# Antibody Fv substitutions against a Prevotellaceae winged helix-turn-helix protein

A helical phenylalanine was the only aromatic residue in an alanine-rich site on the target, a winged helix-turn-helix domain-containing protein from Prevotellaceae. All structures and binding changes described here were computed, not measured in the laboratory.

Target sequence: MTLEEKAGTLAGKVWEFLNAAGAANEKEIMKGIKVRRSTEFYLAIGWLLREGKLNIAGKDDNLTFSLK

Starting Fv: VH: EVQLVQSGAEVKKPGASVKVSCKASGYDFTKYFMHWVRQAPGQGLEWIGGILALFDLTIYRRKFQGRVTMTADTSTSTVYMELSSLRSEDTAVYYCARQLYYYFDYWGQGTLVTVSS VL: DVQVTQSPSSLSASVGDRVTITCRSSQSLDDEIGVLYFSWYLHKPGKAPQLLIYEVSKRASGVPDRFSGSGSGTDFTLTISSLQPEDFATYYCMQFNLSSTTFGQGTKVEIK

The two are predicted to dock like this:
């Protein structure tokens, strides 16, 4: 699996999770989609940000993610 | 039409466990969080936790961590909430509720659980 | 944990009265996005709770125009402009948080 394929797959999972959860922080999303490395989580976040799909609220380590 | 139909009333002794069911119909229940909320006599609504079957994920309010277990059976479109080590203050009506975005749009009819010695 | 303080805890009113119920959250939320997390419910004994207002001010399907919501920051209000016989119930606000969703303690609206 290429890095691009992995990023797209994880982005899809994050989107689907947030669609069900409404809003969630990094730890909640990682637990839900079963990702253990924050680097993989932010790969998916970067993908969704590029597509204009996310709202991000909060500061520093207390970010909350939701769908636009 | 979305419906949430819960199991019937239960009477339990302190120390026992209770398992309440919530059967969903009219939508793909696996794609929505199902929450449980209770109301003890003379008290307000209290959120217990929720389950998202699509991700095999449960979230419990800290107060209930270790005493509550939520499960889902996709073949019957049913969510279960089990509360163990029952005490008299667990006497309440227990509701299931479907989450949509940031609110609970459909609710079950409630299940009275009575804990008495 | 977030706490939501609802007032009053009860009130007596007559049909036709204007009723105002308030909730205050202990947690300062991002005003632009966080205010969307507030909703209001009606609850009658022996019945399931019913969604009235979501995202602070939006009426749920089938909810009459006499119900309105407003608020920002930590302060939120439910208003019933002209109380009807079917409106005698207990009202709850709720602040959504995936890990710690919190209800106000309720406001019982009774017939005078």
């Amino acid at each position: 699996m290429t890095l691009e394929e992995k990023a797209g797959t994880l982005a899809g999972k994050v989107w689907e999770f947030l669609n069900a959860a409404g809003a969630a922080n990094e730890k909640e999303i990682m637990k839900g989609i079963k990702v253990r490395r924050s680097t993989e989580f932010y790969l998916a976040i970067g993908w969704l940000l590029r597509e204009g799909k996310l709202n991000i609220a909060g500061k520093d380590d207390n970010l909350t993610f939701s769908l636009k | 039409e979305v419906q949430l139909v819960q199991s019937g009333a239960e009477v339990k002794k302190p120390g026992a466990s209770v398992k309440v069911s919530c059967k969903a119909s009219g939508y793909d229940f696996t794609k929505y969080f199902m929450h449980w909320v209770r109301q003890a006599p003379g008290q307000g609504l209290e959120w217990i936790g929720g389950i998202l079957a699509l991700f095999d994920l449960t979230i419990y309010r800290r107060k209930f961590q270790g005493r509550v277990t939520m499960t889902a059976d996709t073949s019957t479109s049913t969510v279960y909430m089990e509360l163990s080590s029952l005490r008299s203050e667990d006497t309440a009506v227990y509701y299931c509720a479907r989450q949509l975005y940031y609110y609970f749009d459909y609710w079950g009819q409630g299940t009275l659980v009575t804990v008495s010695s | 944990d977030v706490q939501v303080t609802q007032s009053p805890s009860s009130l007596s009113a007559s049909v036709g009265d204007r009723v105002t119920i308030t909730c205050r959250s202990s947690q300062s939320l991002d005003d632009e996005i966080g205010v969307l997390y507030f909703s209001w419910y009606l609850h009658k004994p022996g019945k399931a709770p019913q969604l009235l207002i979501y995202e602070v001010s939006k009426r749920a399907s089938g909810v009459p125009d006499r119900f309105s919501g407003s608020g920002s920051g930590t302060d939120f209000t439910l208003t019933i402009s002209s109380l009807q016989p079917e409106d005698f119930a207990t009202y709850y606000c709720m602040q959504f948080n995936l890990s710690s969703t919190t209800f106000g303690q309720g406001t019982k609206v009774e017939i005078k």

Numbering is sequential along each chain. H: and L: mark the binder's heavy and light chains, and target residues have no prefix.

In the starting model, H:L52, H:F55, H:L57 and L:L98 surrounded F17. CDR-H3 met A21 through A23, while CDR-L1 reached the strand bearing N55 and A57. Each step was built on and compared with the working design, the best so far, and its substitutions were kept only where stated.

## The strand and the helical face

In step 1, G to L at position L:34 was predicted to strengthen the interaction greatly. The CDR-L1 glycine had made no stable contact, whereas leucine rested against A57, probably burying nonpolar surface on the strand. The substitution was carried forward.

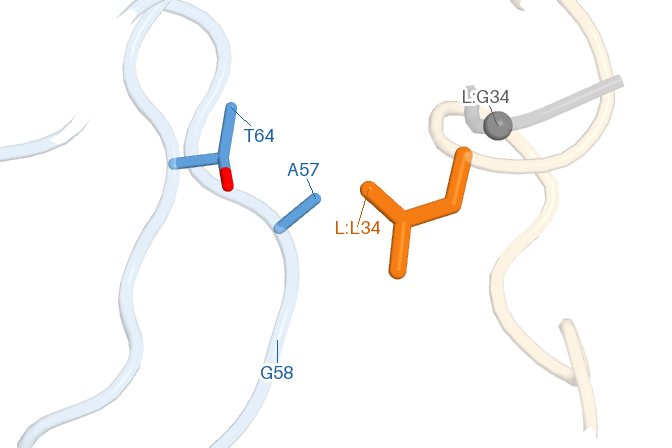
G to L at position L:34, with the old side chain gray, the new one orange, and target A57, G58 and T64 blue. Here and below, any dashes link polar atoms that lie close in one sampled model; some don't hold up in repeat predictions, and the text doesn't count them.

Step 2, L to W at position H:57 with I to L at position L:33, was modelled as highly unfavorable for binding. The CDR-H2 tryptophan kept F17 and G32 but lost K31, and the CDR-L1 leucine lost N55. Backbone hydrogen bonds from H:T58 to K31 and L:S99 to E28 also disappeared, suggesting that the indole may have crowded this helix.

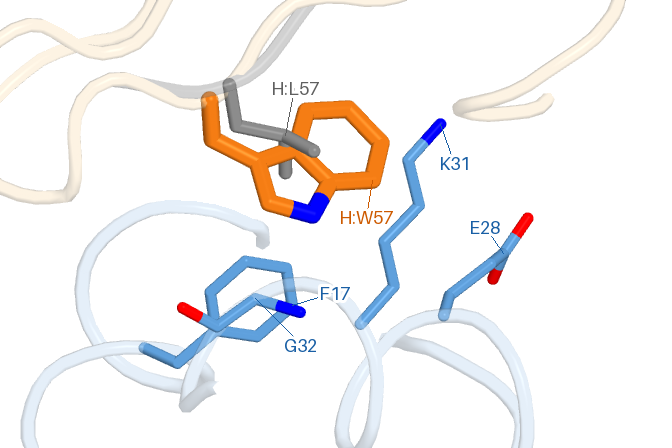
L to W at position H:57, with target F17, E28, K31 and G32.

## The A21 to A23 segment

Predicted binding with Y to D at position H:102 and D to L at position L:31 worsened sharply in step 3. The CDR-H3 tyrosine had covered G22 and A23, and the CDR-L1 aspartate had touched A57 and hydrogen-bonded to the G58 backbone. Neither replacement held a contact, and L:I33 and L:L34 lost N55 and A57, respectively. Either substitution could have been responsible.

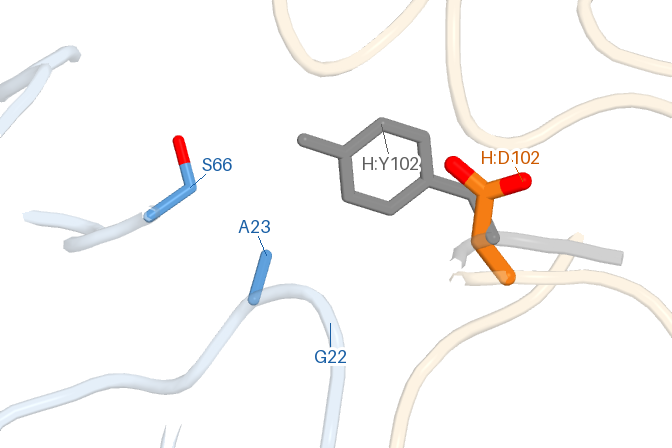
Y to D at position H:102, with target G22, A23 and S66.

The step 4 variant, Y to V at position L:37 with F to W at position L:96, fell far below the working design in predicted binding. Valine gave up the tyrosine's contacts with A23 and T64, while the CDR-L3 tryptophan kept A23 and added G22. Despite gains nearby, H:L52 and L:L98 left F17, so the altered bulk may have shifted the whole Fv.

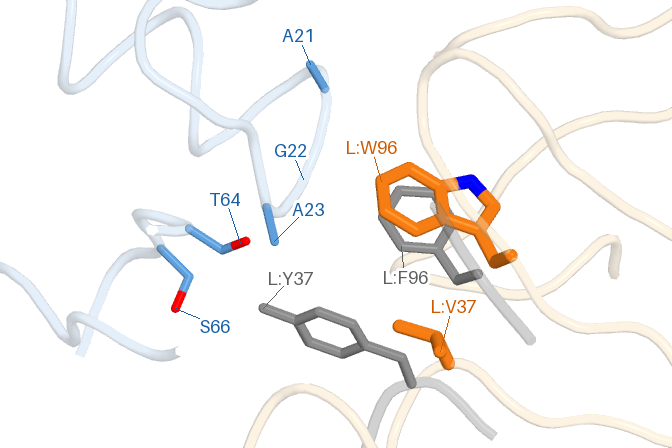
Y to V at position L:37 and F to W at position L:96, with target A21, G22, A23, T64 and S66.

## CDR-H2 around F17

In step 5, F to A at position H:55 with Q to I at position H:99 greatly weakened the modelled interaction. Alanine kept the backbone hydrogen bond to K34 but touched G32 in place of E16, F17 and I33. Isoleucine could not reproduce the glutamine's hydrogen bond to the A21 backbone. This step did not separate the two losses.

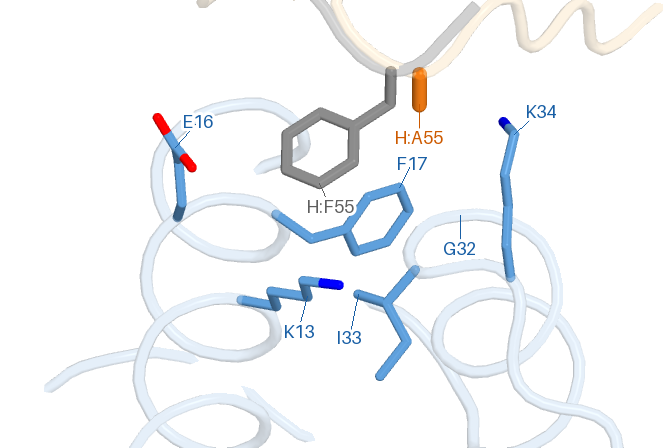
F to A at position H:55, with target K13, E16, F17, G32, I33 and K34.

Step 6, L to E at position H:57 with N to V at position L:97, was predicted to be strongly unfavorable. The leucine had lain against F17, K31 and G32, whereas the asparagine had only grazed E28. The variant could not be placed reliably, so a penalty for putting a charge beside F17 remained a conjecture.

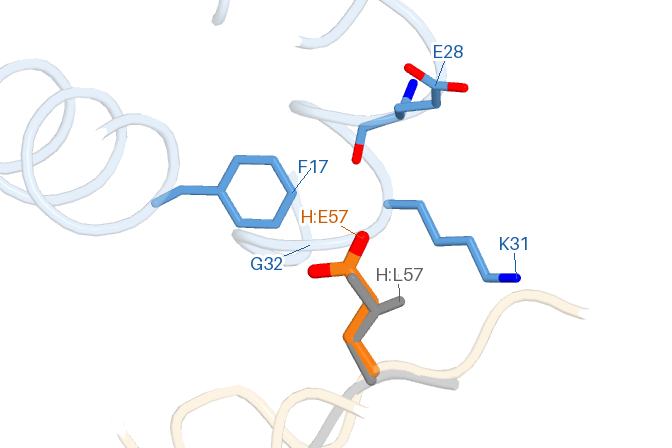
L to E at position H:57, laid onto the earlier design's pose, with target F17, E28, K31 and G32.

Computed binding with L to K at position H:52 deteriorated severely in step 7. The leucine had contacted F17 and A20, a nonpolar patch with little to compensate a buried charge. That mismatch was the likely cause, although the variant's orientation was too uncertain to assign new contacts.

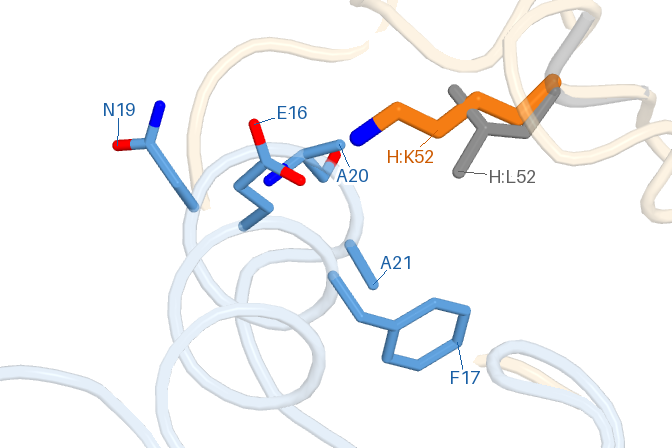
L to K at position H:52, laid onto the earlier design's pose, with target E16, F17, N19, A20 and A21.

## The light chain at A23 and E28

The step 8 variant, Y to E at position L:37 with S to D at position L:99, was predicted to underperform the working design by a wide margin. The tyrosine had covered A23 and T64, and the serine had hydrogen-bonded to E28. No dependable binding geometry emerged, but aspartate might have been repelled by E28.

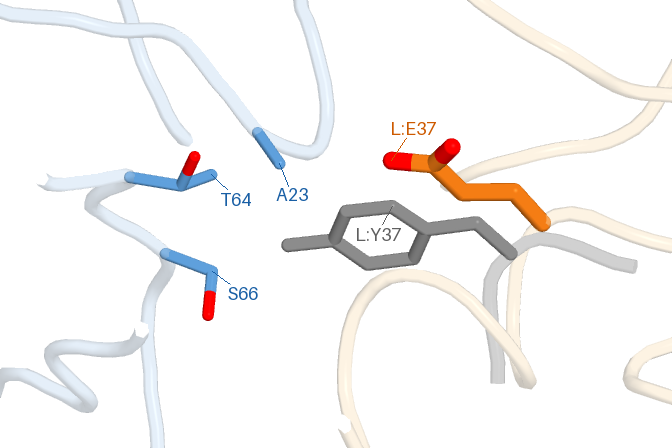
Y to E at position L:37, with target A23, T64 and S66.

In step 9, Y to F at position L:37 with F to V at position L:96 left the computed interaction much weaker. Phenylalanine at L:37 retained A23 but lost T64, and valine no longer reached A23. H:Y102 also withdrew from A23. The missing hydroxyl, the missing ring or both may have loosened the fit around this loop.

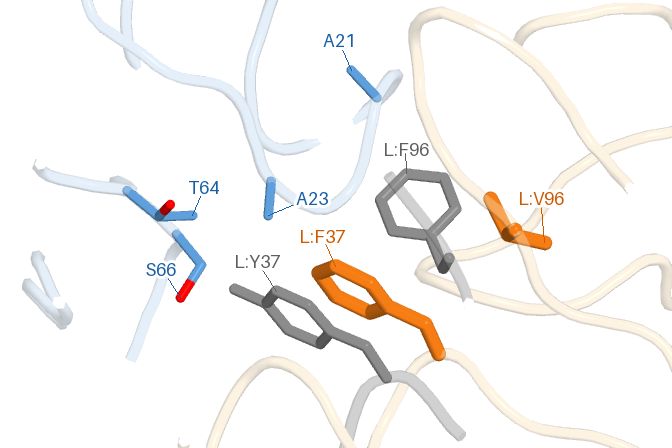
Y to F at position L:37 and F to V at position L:96, with target A21, A23, T64 and S66.

## The helical face and its rim

Step 10, L to V at position H:57 with T to A at position H:58, was favorable for predicted binding. Valine released F17 but kept K31 and G32, and alanine preserved the backbone hydrogen bond to K31. H:F33 gained F17 and A20, and H:F55 gained G32, as though smaller side chains let the heavy chain settle closer. Both substitutions were retained.

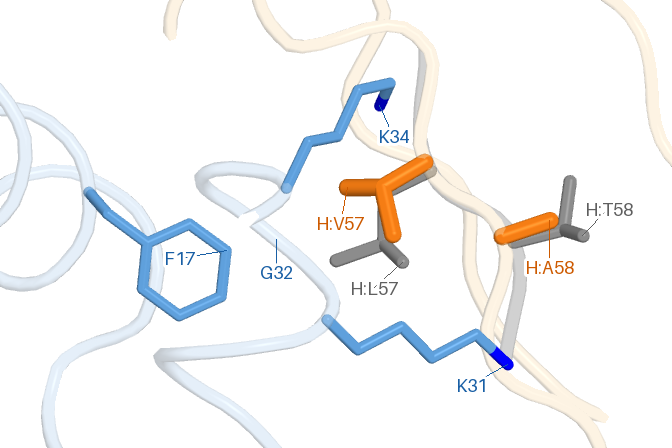
L to V at position H:57 and T to A at position H:58, with target F17, K31, G32 and K34.

Modelled binding with F to T at position L:96 and L to Y at position L:98 worsened greatly in step 11. Threonine lost the phenylalanine's glancing contact with A21 and A23, while tyrosine added A24 to the leucine's F17, A21 and E28. H:K31 gained a salt bridge to E16, but H:F33 left F17 and H:D56 lost its backbone bond to K34. The added contacts apparently did not offset those displaced.

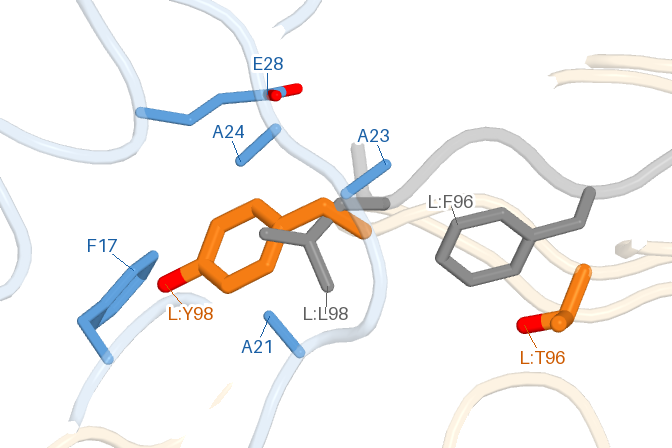
F to T at position L:96 and L to Y at position L:98, with target F17, A21, A23, A24 and E28.

The step 12 variant, L to S at position H:54 with Y to K at position H:101, outperformed the working design in predicted binding and replaced it. In these models, neither residue at H:54 held a persistent contact, and both residues at H:101 only brushed A21 and G22. H:F55 lost G32. The contacts did not explain the gain.

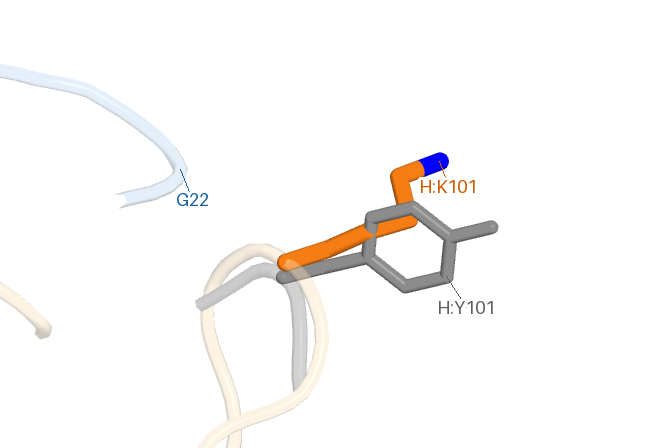
Y to K at position H:101, with target G22.

In step 13, F to T at position H:55 with I to M at position L:33 weakened the predicted interaction. Methionine kept N55 and A57. Threonine maintained the backbone bond to K34 but lost target E16, F17 and I33, and H:D56 lost its own bond to K34. Removal of the ring seemed the likelier cause, although it was not tested alone.

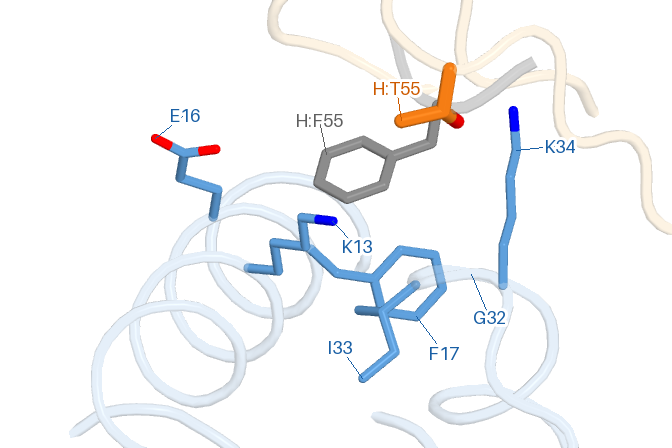
F to T at position H:55, with target K13, E16, F17, G32, I33 and K34.

Step 14, L to F at position L:34 with L to W at position L:98, was computed to be very unfavorable. Phenylalanine extended from A57 to G58 and T64, while tryptophan met the same residues as the leucine had. However, H:F33 lost F17, L:Y37 lost T64 and H:A58 lost its bond to K31. The larger rings may have propped the interface apart.

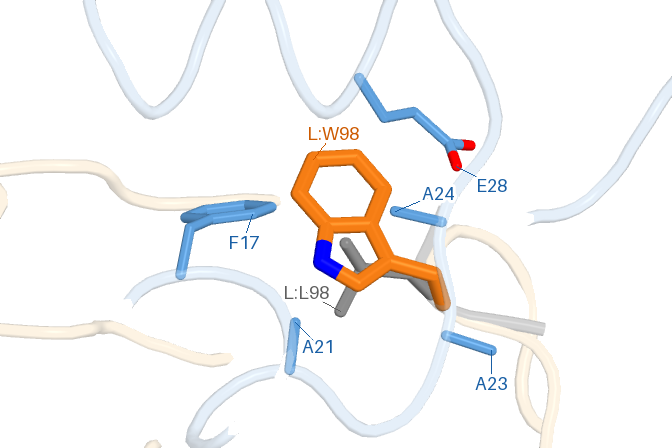
L to W at position L:98, with target F17, A21, A23, A24 and E28.

## Hydrogen bonds at A21 and K31

Predicted binding with Q to I at position H:99 dropped steeply in step 15. Isoleucine only skimmed A20 and A21, where the glutamine had hydrogen-bonded to the A21 backbone. A new backbone bond between H:F33 and A20 apparently did not compensate. This substitution alone could therefore have accounted for step 5.

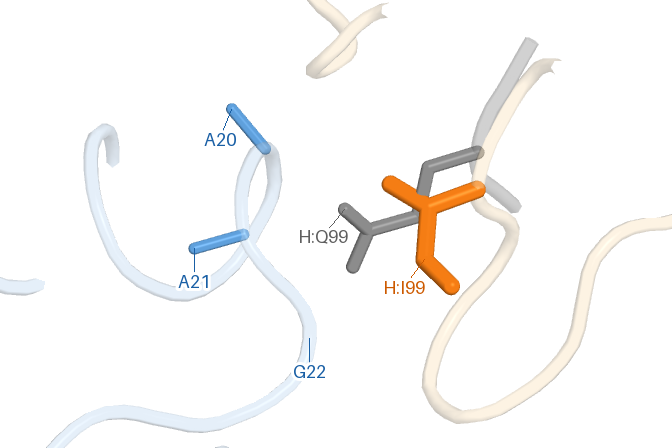
Q to I at position H:99, with target A20, A21 and G22.

The step 16 variant, A to S at position H:58, roughly matched the working design in predicted binding and was not adopted. Both residues bonded to K31 through the backbone, which probably made the added hydroxyl immaterial.

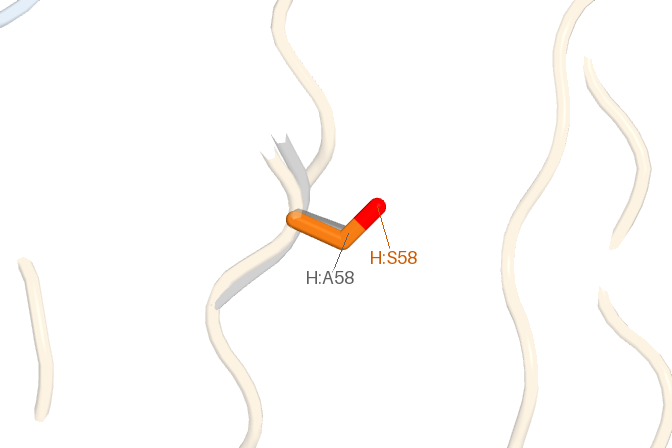
A to S at position H:58, with no target residue close enough to be drawn.

## The whole interface

The best design came from step 12. It had a confidently modelled interface and was predicted to bind far better than the starting Fv, from which it differed by L:L34, H:S54, H:V57, H:A58 and H:K101.

Final Fv: VH: EVQLVQSGAEVKKPGASVKVSCKASGYDFTKYFMHWVRQAPGQGLEWIGGILASFDVAIYRRKFQGRVTMTADTSTSTVYMELSSLRSEDTAVYYCARQLKYYFDYWGQGTLVTVSS VL: DVQVTQSPSSLSASVGDRVTITCRSSQSLDDEILVLYFSWYLHKPGKAPQLLIYEVSKRASGVPDRFSGSGSGTDFTLTISSLQPEDFATYYCMQFNLSSTTFGQGTKVEIK

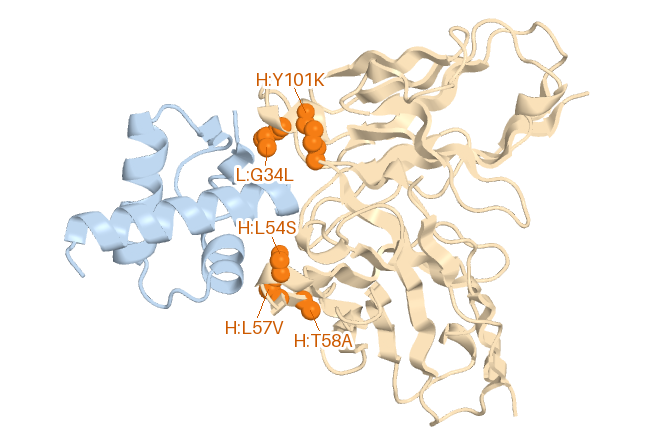
The final complex, with the target pale blue, the binder pale orange and side chains that differ from the start as orange spheres.

The predictions favored a close nonpolar enclosure of F17, with phenylalanines at H:33 and H:55 and leucines at H:52 and L:98. They also favored compact residues at H:57 and H:58 beside K31, leucine at L:34 against A57, and tyrosines at H:102 and L:37 with phenylalanine at L:96 around A23. The preferred polar partners were glutamine at H:99 for the A21 backbone and serine at L:99 for E28.

The evidence was clearest at L:34, H:52 and H:99, where single substitutions had large predicted effects, while most other preferences rested on pairs or on contacts alone. Overall, the models disfavored charge beside F17, loss of the rings covering A23, a nonpolar replacement for the H:99 amide, and large aromatics at H:57 or L:98.